# Nanobody variants against an MGMT family protein

The target is an MGMT family protein from Bacteroidota: MKELNERYRNFFQDVYEVVRQIPPGRVSTYGAIAHYLGSKQGARTVGWAMQAAHALRGDDYVPCHRVINRLGVLTGKQFFGSPTAMQEALEAEGVPVVEDKVPDFPQRFWDPSTELQP

The starting nanobody, numbered sequentially along its chain, is: EVQLVESGGGLVQPGGSLRLSCAASGFTFEFYWMSWVRQAPGKGLEWIGRISSSGTTKYNPSLESLVTISRDNSKNTLYLQMNSLRAEDTATYYCARAVVYTRSGLSLYGMDVWGQGTTVTVSS

This is the structural model for those sequences.
């Protein structure tokens, strides 16, 4: 993880800035973030950024729980502090989670390509 | 003091190419997104494109085939390469420091610091 962070340092910063803009109660996807940024590496490198983001605290905080896969599945949950921590963070913001999926995902979807300036 | 200084403008013939530079100082250039904007005489501002901290680009679709934005973070310099220039590309070209934010209402432009501009004239 440290080596990946150093190779992609500026890209990880770009991802963090986008994810920080996701409002509570909304979710985005690894692919949508990659698309907005124009990443040729795709959703996988956004996933690596989310893993690295878990170490950030205070003013550098990144709401990693608001990023899920394109099917609405909490594929990142293993990087939180317990098996239920990602779900609990989403539920605290009013986002339901059932069997590791956000059932109203289309209504919750926040696409940075439409929500942020280009 | 945050400053952006464009250079490389001048007179060029139709069909020619030109590379503009934007020297940045007073901030951590490598962590900011940067944009190019132009203003033709008597016209409004036209967004050309932007480049993220990692070098990823987006362009105005009408200009995408004519321009390339790049950056050199070690030199704190932003570049605009323009090719196949036409008379309608005559304009003052500005670089600007971009801010990531929502379209829903915090700022109309997303750019907080601007350079003074460099003028490109395309004429035979």
């Amino acid at each position: 993880m440290k080596e990946l962070n150093e190779r992609y340092r500026n890209f990880f910063q770009d991802v963090y800035e986008v994810v920080r803009q996701i409002p509570p109660g909304r979710v985005s996807t690894y692919g949508a973030i990659a698309h907005y940024l124009g990443s040729k590496q795709g959703a996988r490198t956004v996933g690596w950024a989310m893993q690295a983001a878990h170490a950030l605290r205070g003013d550098d905080y990144v709401p990693c729980h608001r990023v899920i896969n394109r099917l609405g599945v909490l594929t990142g949950k293993q990087f939180f502090g317990s098996p239920t921590a990602m779900q609990e963070a989403l539920e605290a913001e009013g986002v339901p989670v059932v069997e590791d999926k956000v059932p109203d995902f289309p209504q919750r979807f926040w696409d940075p390509s439409t929500e942020l300036q280009p | 003091e945050v400053q952006l200084v464009e250079s490389g403008g001048g007179l060029v013939q139709p069909g020619g190419s030109l590379r503009l530079s934007c020297a940045a100082s007073g901030f951590t250039f490598e962590f900011y997104w940067m944009s190019w904007v132009r203003q033709a005489p008597g016209k409004g501002l036209e967004w050309i494109g932007r480049i993220s901290s990692s070098g990823t680009t987006k362009y105005n679709p009408s200009l995408e085939s004519l321009v390339t934005i790049s950056r050199d973070n070690s030199k704190n310099t932003l570049y605009l390469q323009m090719n196949s220039l036409r008379a309608e590309d005559t304009a003052t070209y500005y670089c600007a420091r971009a801010v990531v934010y929502t379209r829903s209402g915090l700022s109309l432009y997303g750019m907080d610091v601007w350079g003074q501009g460099t003028t490109v004239t395309v004429s035979s």

All structures and binding outcomes here are computed predictions, and none comes from an assay.

1. S54W+V100S changes two binder loops. In CDR2, Ser54 hydrogen-bonds to target Asp14 and rests against Asn10 and Phe11; in CDR3, Val100 touches target Leu116. With these swaps, the complex is predicted to form less readily, and the start remains the incumbent. No reliable pose emerges. Tryptophan may crowd the target helix, or serine may give up useful hydrophobic contact.

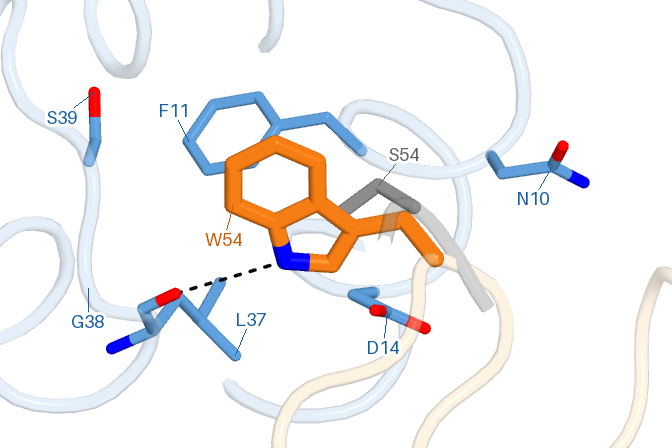
S54W near target Asn10, Phe11 and Asp14, with the old side chain gray, the new one orange and target residues blue. These views use one predicted model apiece and draw its polar contacts as dashes; the text goes by what most predictions agree on, which may be fewer bonds.

2. Y101F+R103K alters CDR3. Tyr101 lies against target Gln117 and pairs with its backbone, while Arg103 hydrogen-bonds to the target backbone at Ser113, Glu115 and Leu116. This variant is predicted to bind less tightly than the incumbent. Its placement is uncertain, and the two swaps' effects cannot be separated here.

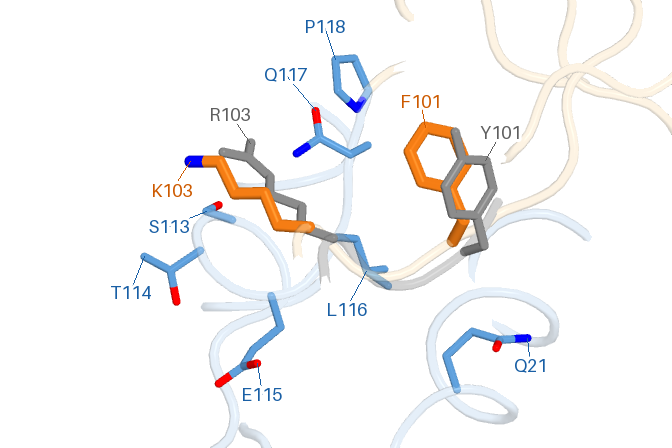
Y101F+R103K beside target Gln21 and Ser113 through Pro118.

3. R103Y replaces only that arginine, which also lies along target Glu115, Leu116 and Gln117. Predicted affinity declines sharply. There is no dependable pose, but a rigid aromatic ring probably cannot reproduce the way a flexible, positive side chain reaches backbone carbonyls.

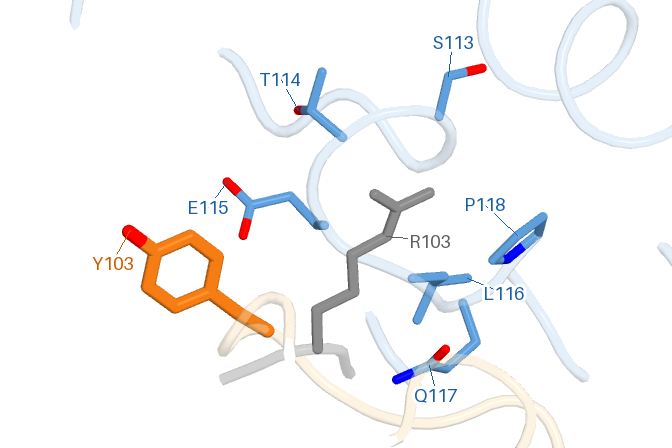
R103Y laid onto the incumbent's pose, beside target Ser113 through Pro118.

4. R50L swaps a CDR2 arginine that hydrogen-bonds to the backbones of target Tyr36 and Pro118 and leans on the proline. Per the model, this probably lowers affinity. The pose is unresolved; leucine's side chain donates no hydrogen bonds, so a bridge between two target segments is presumably lost.

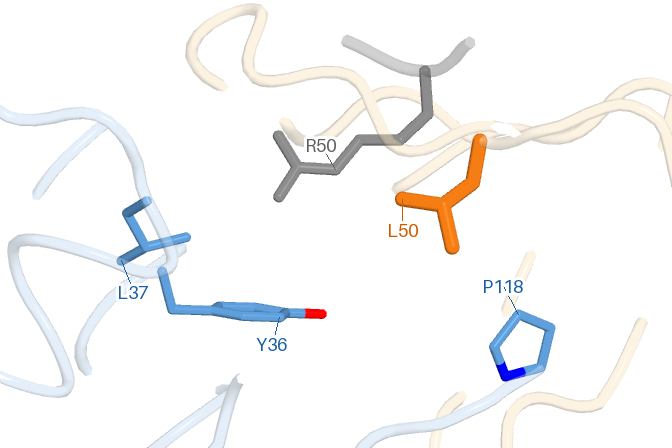
R50L with target Tyr36, Leu37 and Pro118.

5. F31S+S54Q changes Phe31 in CDR1, which rests on target Gln13, and Ser54, a partner of target Asp14. The model expects binding to fall steeply. Without a trustworthy pose, lost aromatic contact and a glutamine too long for its site are both plausible causes.

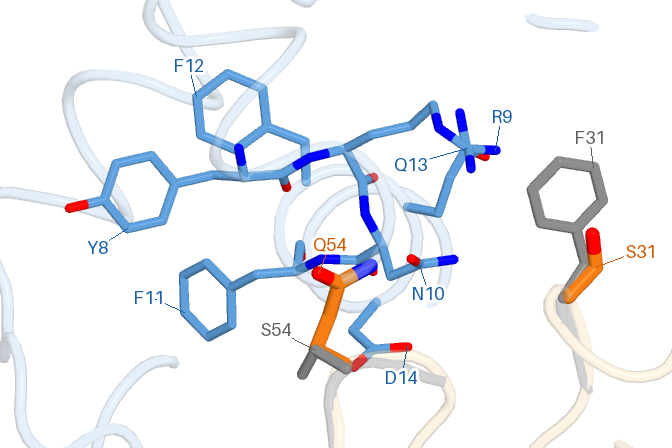
F31S+S54Q laid onto the incumbent's pose, along target Tyr8 through Asp14.

6. R103K alone exchanges the arginine at the target's C-terminal tail for another long cation. Predicted affinity stays about the same, and the incumbent is kept. Lys103 retains the backbone pairing with target Glu115 and touches Leu116 and Gln117, though the hydrogen bonds to Ser113 and Leu116 disappear. Those bonds therefore seem dispensable, and the loss in variant 2 more likely reflects Y101F or the combination.

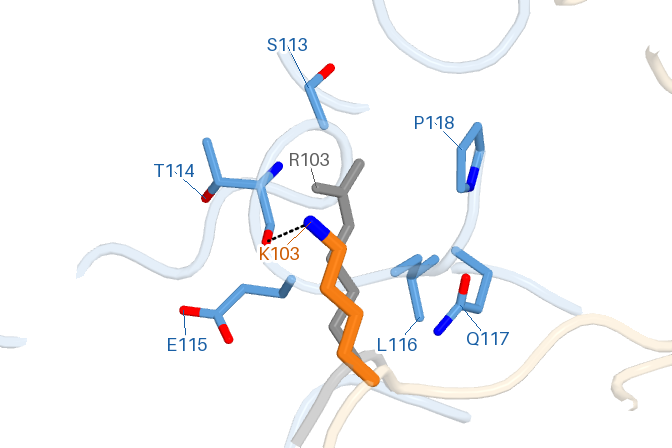
R103K beside target Ser113 through Pro118.

7. R103W puts an indole in place of the same arginine, beside target Glu115 through Gln117. Upon this swap, the modelled complex forms less readily, with no convincing pose. Since both aromatics fare worse and lysine is tolerated, the position appears to prefer positive charge, flexibility or both.

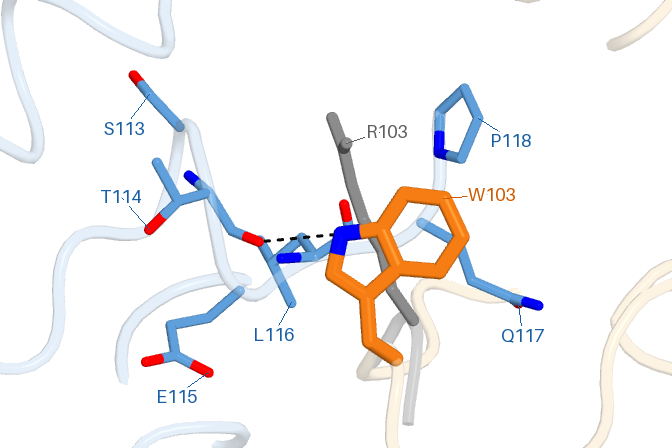
R103W beside target Ser113 through Pro118.

8. S53L+S54T replaces two CDR2 serines, each bonded to target Asp14 through both hydroxyl and backbone. The variant is expected to bind far less tightly than the incumbent. It cannot be placed reliably, but changing both serines probably disrupts the cluster of donors around the carboxylate.

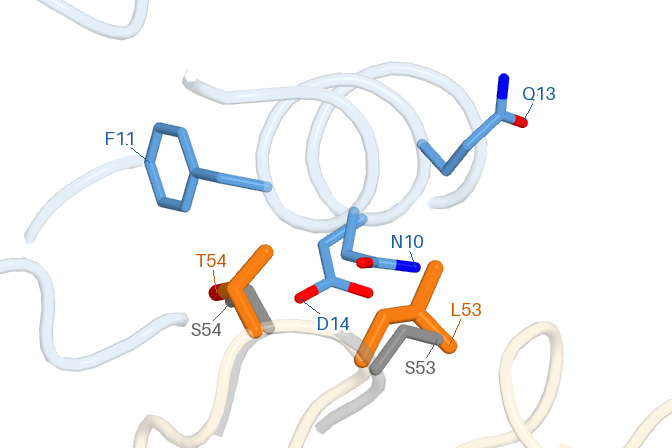
S53L+S54T laid onto the incumbent's pose, with target Asn10, Phe11, Gln13 and Asp14.

9. R50V+S54N changes the arginine linking target Tyr36 and Pro118, along with the serine beside target Phe11 and Asp14. Computed affinity declines greatly, and no clear pose remains. Either swap could be responsible: valine lacks arginine's donors, and asparagine, although polar, needs more room than serine.

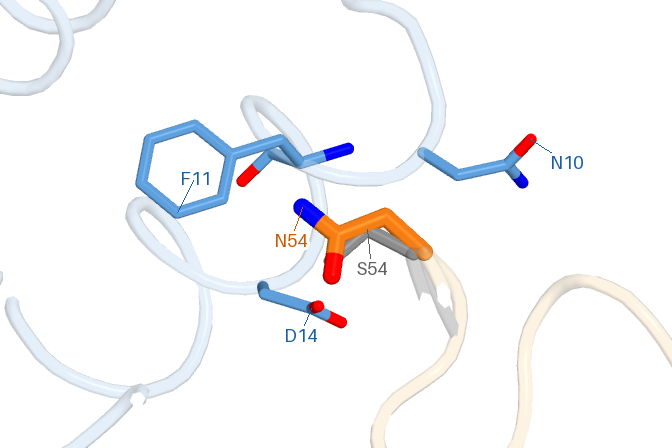
S54N laid onto the incumbent's pose, with target Asn10, Phe11 and Asp14.

10. S53Q lengthens just one of the serines bonded to target Asp14. According to the model, it probably lowers affinity by a wide margin. With no reliable contacts to inspect, one guess is that glutamine gives up the short hydroxyl bond and offers nothing in compensation.

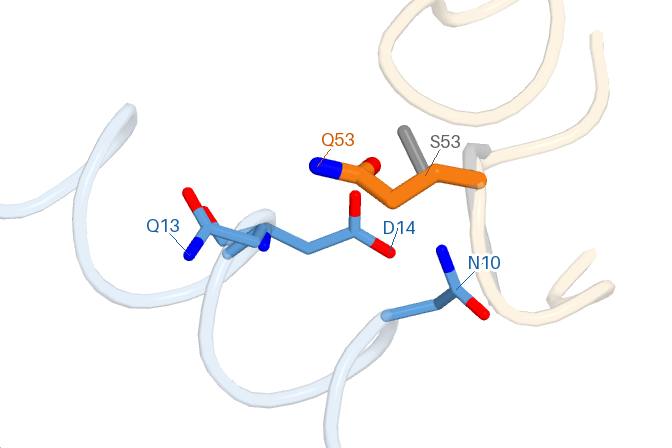
S53Q laid onto the incumbent's pose, with target Asn10, Gln13 and Asp14.

11. A98K replaces an alanine at the base of CDR3 that has no consistent target contact. The model expects binding to rise substantially, and this variant becomes the incumbent. Lys98 hydrogen-bonds to target Gln117. Elsewhere, binder Ser53 gains contact with target Asn10, and binder Arg103 stops resting on Gln117. Lysine's reach probably adds an anchor on the tail, and its charge may suit the nearby C-terminus of the modelled chain.

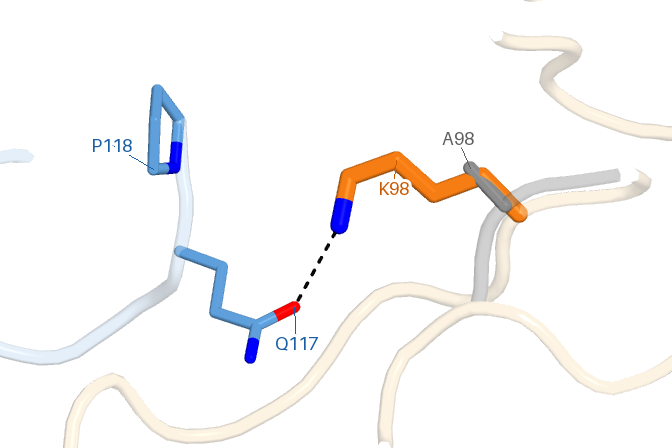
A98K with target Gln117 and Pro118.

12. S54T, on the Lys98 background, adds a methyl group to the serine that meets target Asn10, Phe11 and Asp14. Predicted affinity goes down sharply, and the pose becomes uncertain. Threonine keeps a hydroxyl, so the likely problem is space, which fits every larger residue tried here.

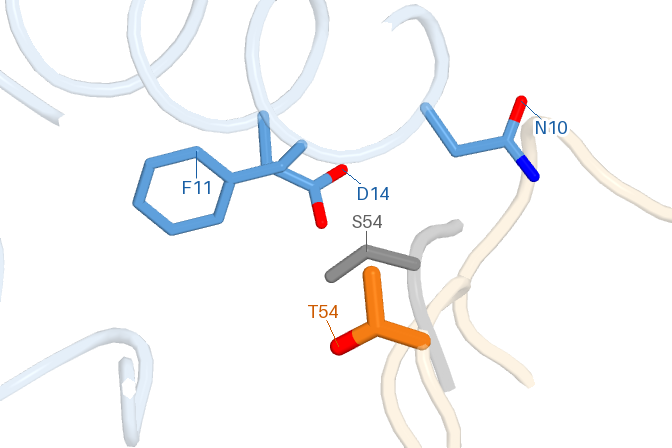
S54T with target Asn10, Phe11 and Asp14.

13. S53L+S107Y changes Ser53, which touches target Asn10 and bonds to Asp14, and CDR3 Ser107, whose backbone bonds to target Gln117. With both swaps, the complex is predicted to form more readily, and the pair is carried forward. Leu53 lies against target Asn10 and Asp14 and bonds to both through its backbone, whereas Tyr107 only grazes Gln117. Binder Arg50 gains bonds to the target backbone at Tyr36 and Leu37, as does binder Lys58 at His35. Meanwhile, binder Glu30 loses its salt bridge to target Arg9 and its bond to Asn10, and binder Phe31 leaves target Gln13. Leucine's packing may repay the lost hydroxyl, though neither swap is isolated. S54T now looks the likelier culprit in variant 8.

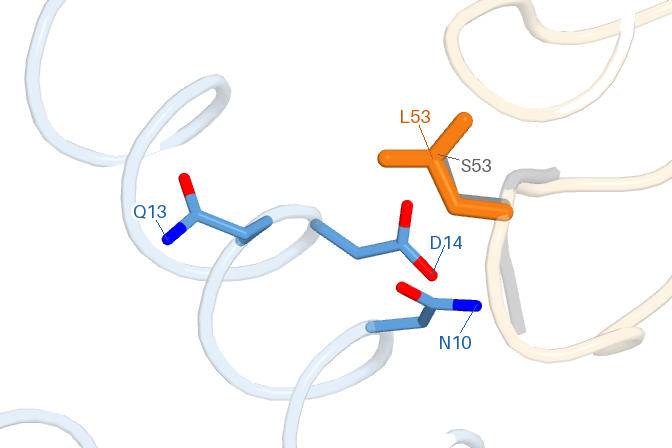
S53L with target Asn10, Gln13 and Asp14.

14. T102S removes a methyl from a CDR3 threonine that only brushes target Glu115, Leu116 and Gln117. The variant is modelled to bind about as tightly as the incumbent and is not adopted. Serine makes the same glancing contacts, suggesting that the methyl contributes little.

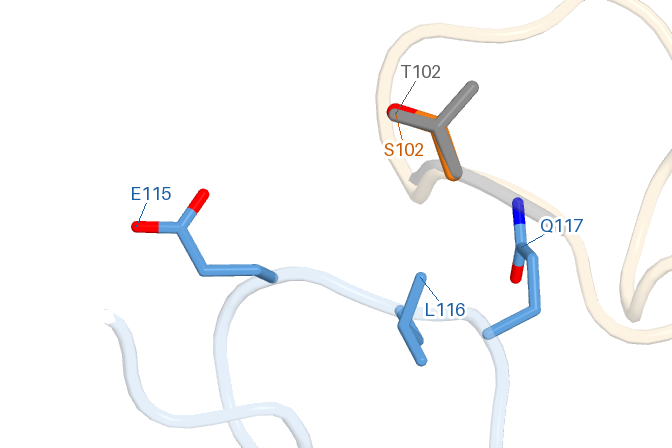
T102S with target Glu115, Leu116 and Gln117.

15. T56I+Y101M changes CDR2 Thr56, which bonds to the backbone of target Leu37 and touches Gly38, and Tyr101, which lies against target Gln117. Predicted affinity improves, making this the incumbent. Ile56 trades the hydrogen bond for contact with target Phe11 and Ser39, still touching Gly38. Met101 keeps the backbone pairing with Gln117 but loses the packing. The backbones of binder Tyr107 and Gly110 gain bonds to Gln117, while binder Arg50 comes off target Pro118. Hydrophobic contact with Phe11 and a resettled CDR3 could both contribute, so neither swap gets sole credit.

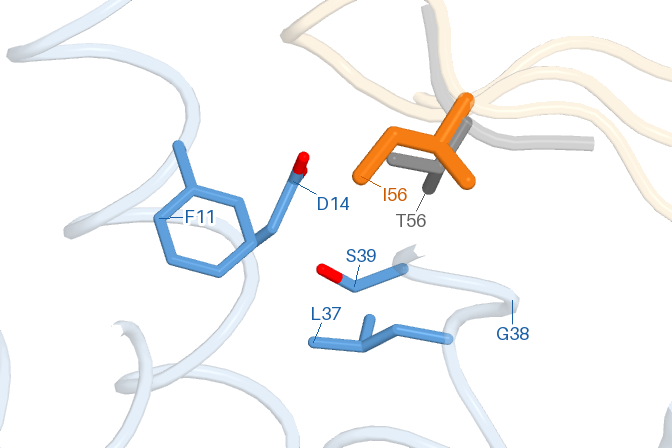
T56I with target Phe11, Asp14, Leu37, Gly38 and Ser39.

16. G110Q adds a side chain to the CDR3 glycine whose backbone bonds to target Gln117. The model expects binding to fall a long way, so the incumbent stands. Gln110 touches Gln117 but lacks that bond. Binder Thr102 also loses its backbone bond to Gln117, and binder Val100 leaves target Glu17 and Val18, although binder Arg50 regains target Pro118. Glycine's small size or backbone freedom probably lets CDR3 sit closely around the tail.

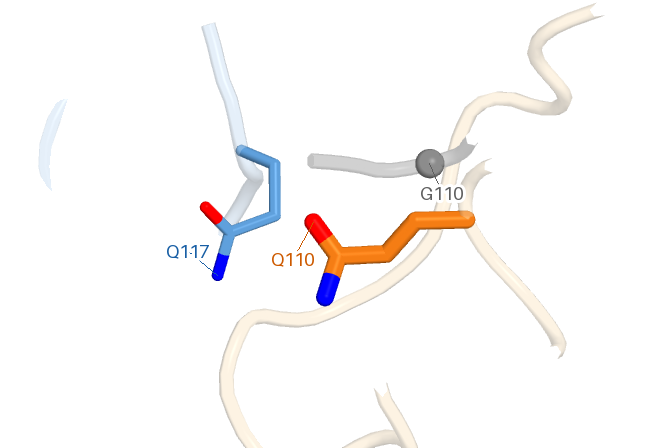
G110Q with target Gln117.

The best design overall is variant 15, carrying S53L+T56I+A98K+Y101M+S107Y. It has a confidently modelled interface and is predicted to bind far better than the start.

Its sequence is: EVQLVESGGGLVQPGGSLRLSCAASGFTFEFYWMSWVRQAPGKGLEWIGRISLSGITKYNPSLESLVTISRDNSKNTLYLQMNSLRAEDTATYYCARKVVMTRSGLYLYGMDVWGQGTTVTVSS

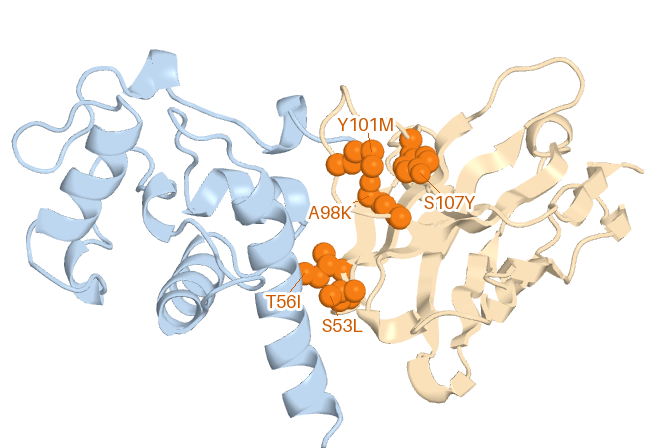
The whole final complex, with the target pale blue, the binder pale orange and side chains that differ from the start as orange spheres.

The predictions favor a binder that holds both the target helix around Asp14 and the C-terminal tail. At the helix, binder Trp33, Ser52, Ser54 and the backbone of residue 53 supply hydrogen bonds to the aspartate, and position 54 does best as serine. Aliphatic residues are accommodated at 53 and 56, though each was favored only alongside another swap. Binder Arg50 and Lys58 offer long donors to the neighboring target backbone from His35 to Leu37.

At the tail, the predictions favor lysine at binder position 98, the clearest single gain, and arginine or lysine at 103. Target Gln117 is held largely by the CDR3 backbone, which seems to need glycine at 110 while accepting methionine at 101 and serine or threonine at 102. The swaps to avoid, on these predictions, are anything larger than serine at 54, glutamine at 53 or 110, aliphatic residues at 50 and aromatics at 103.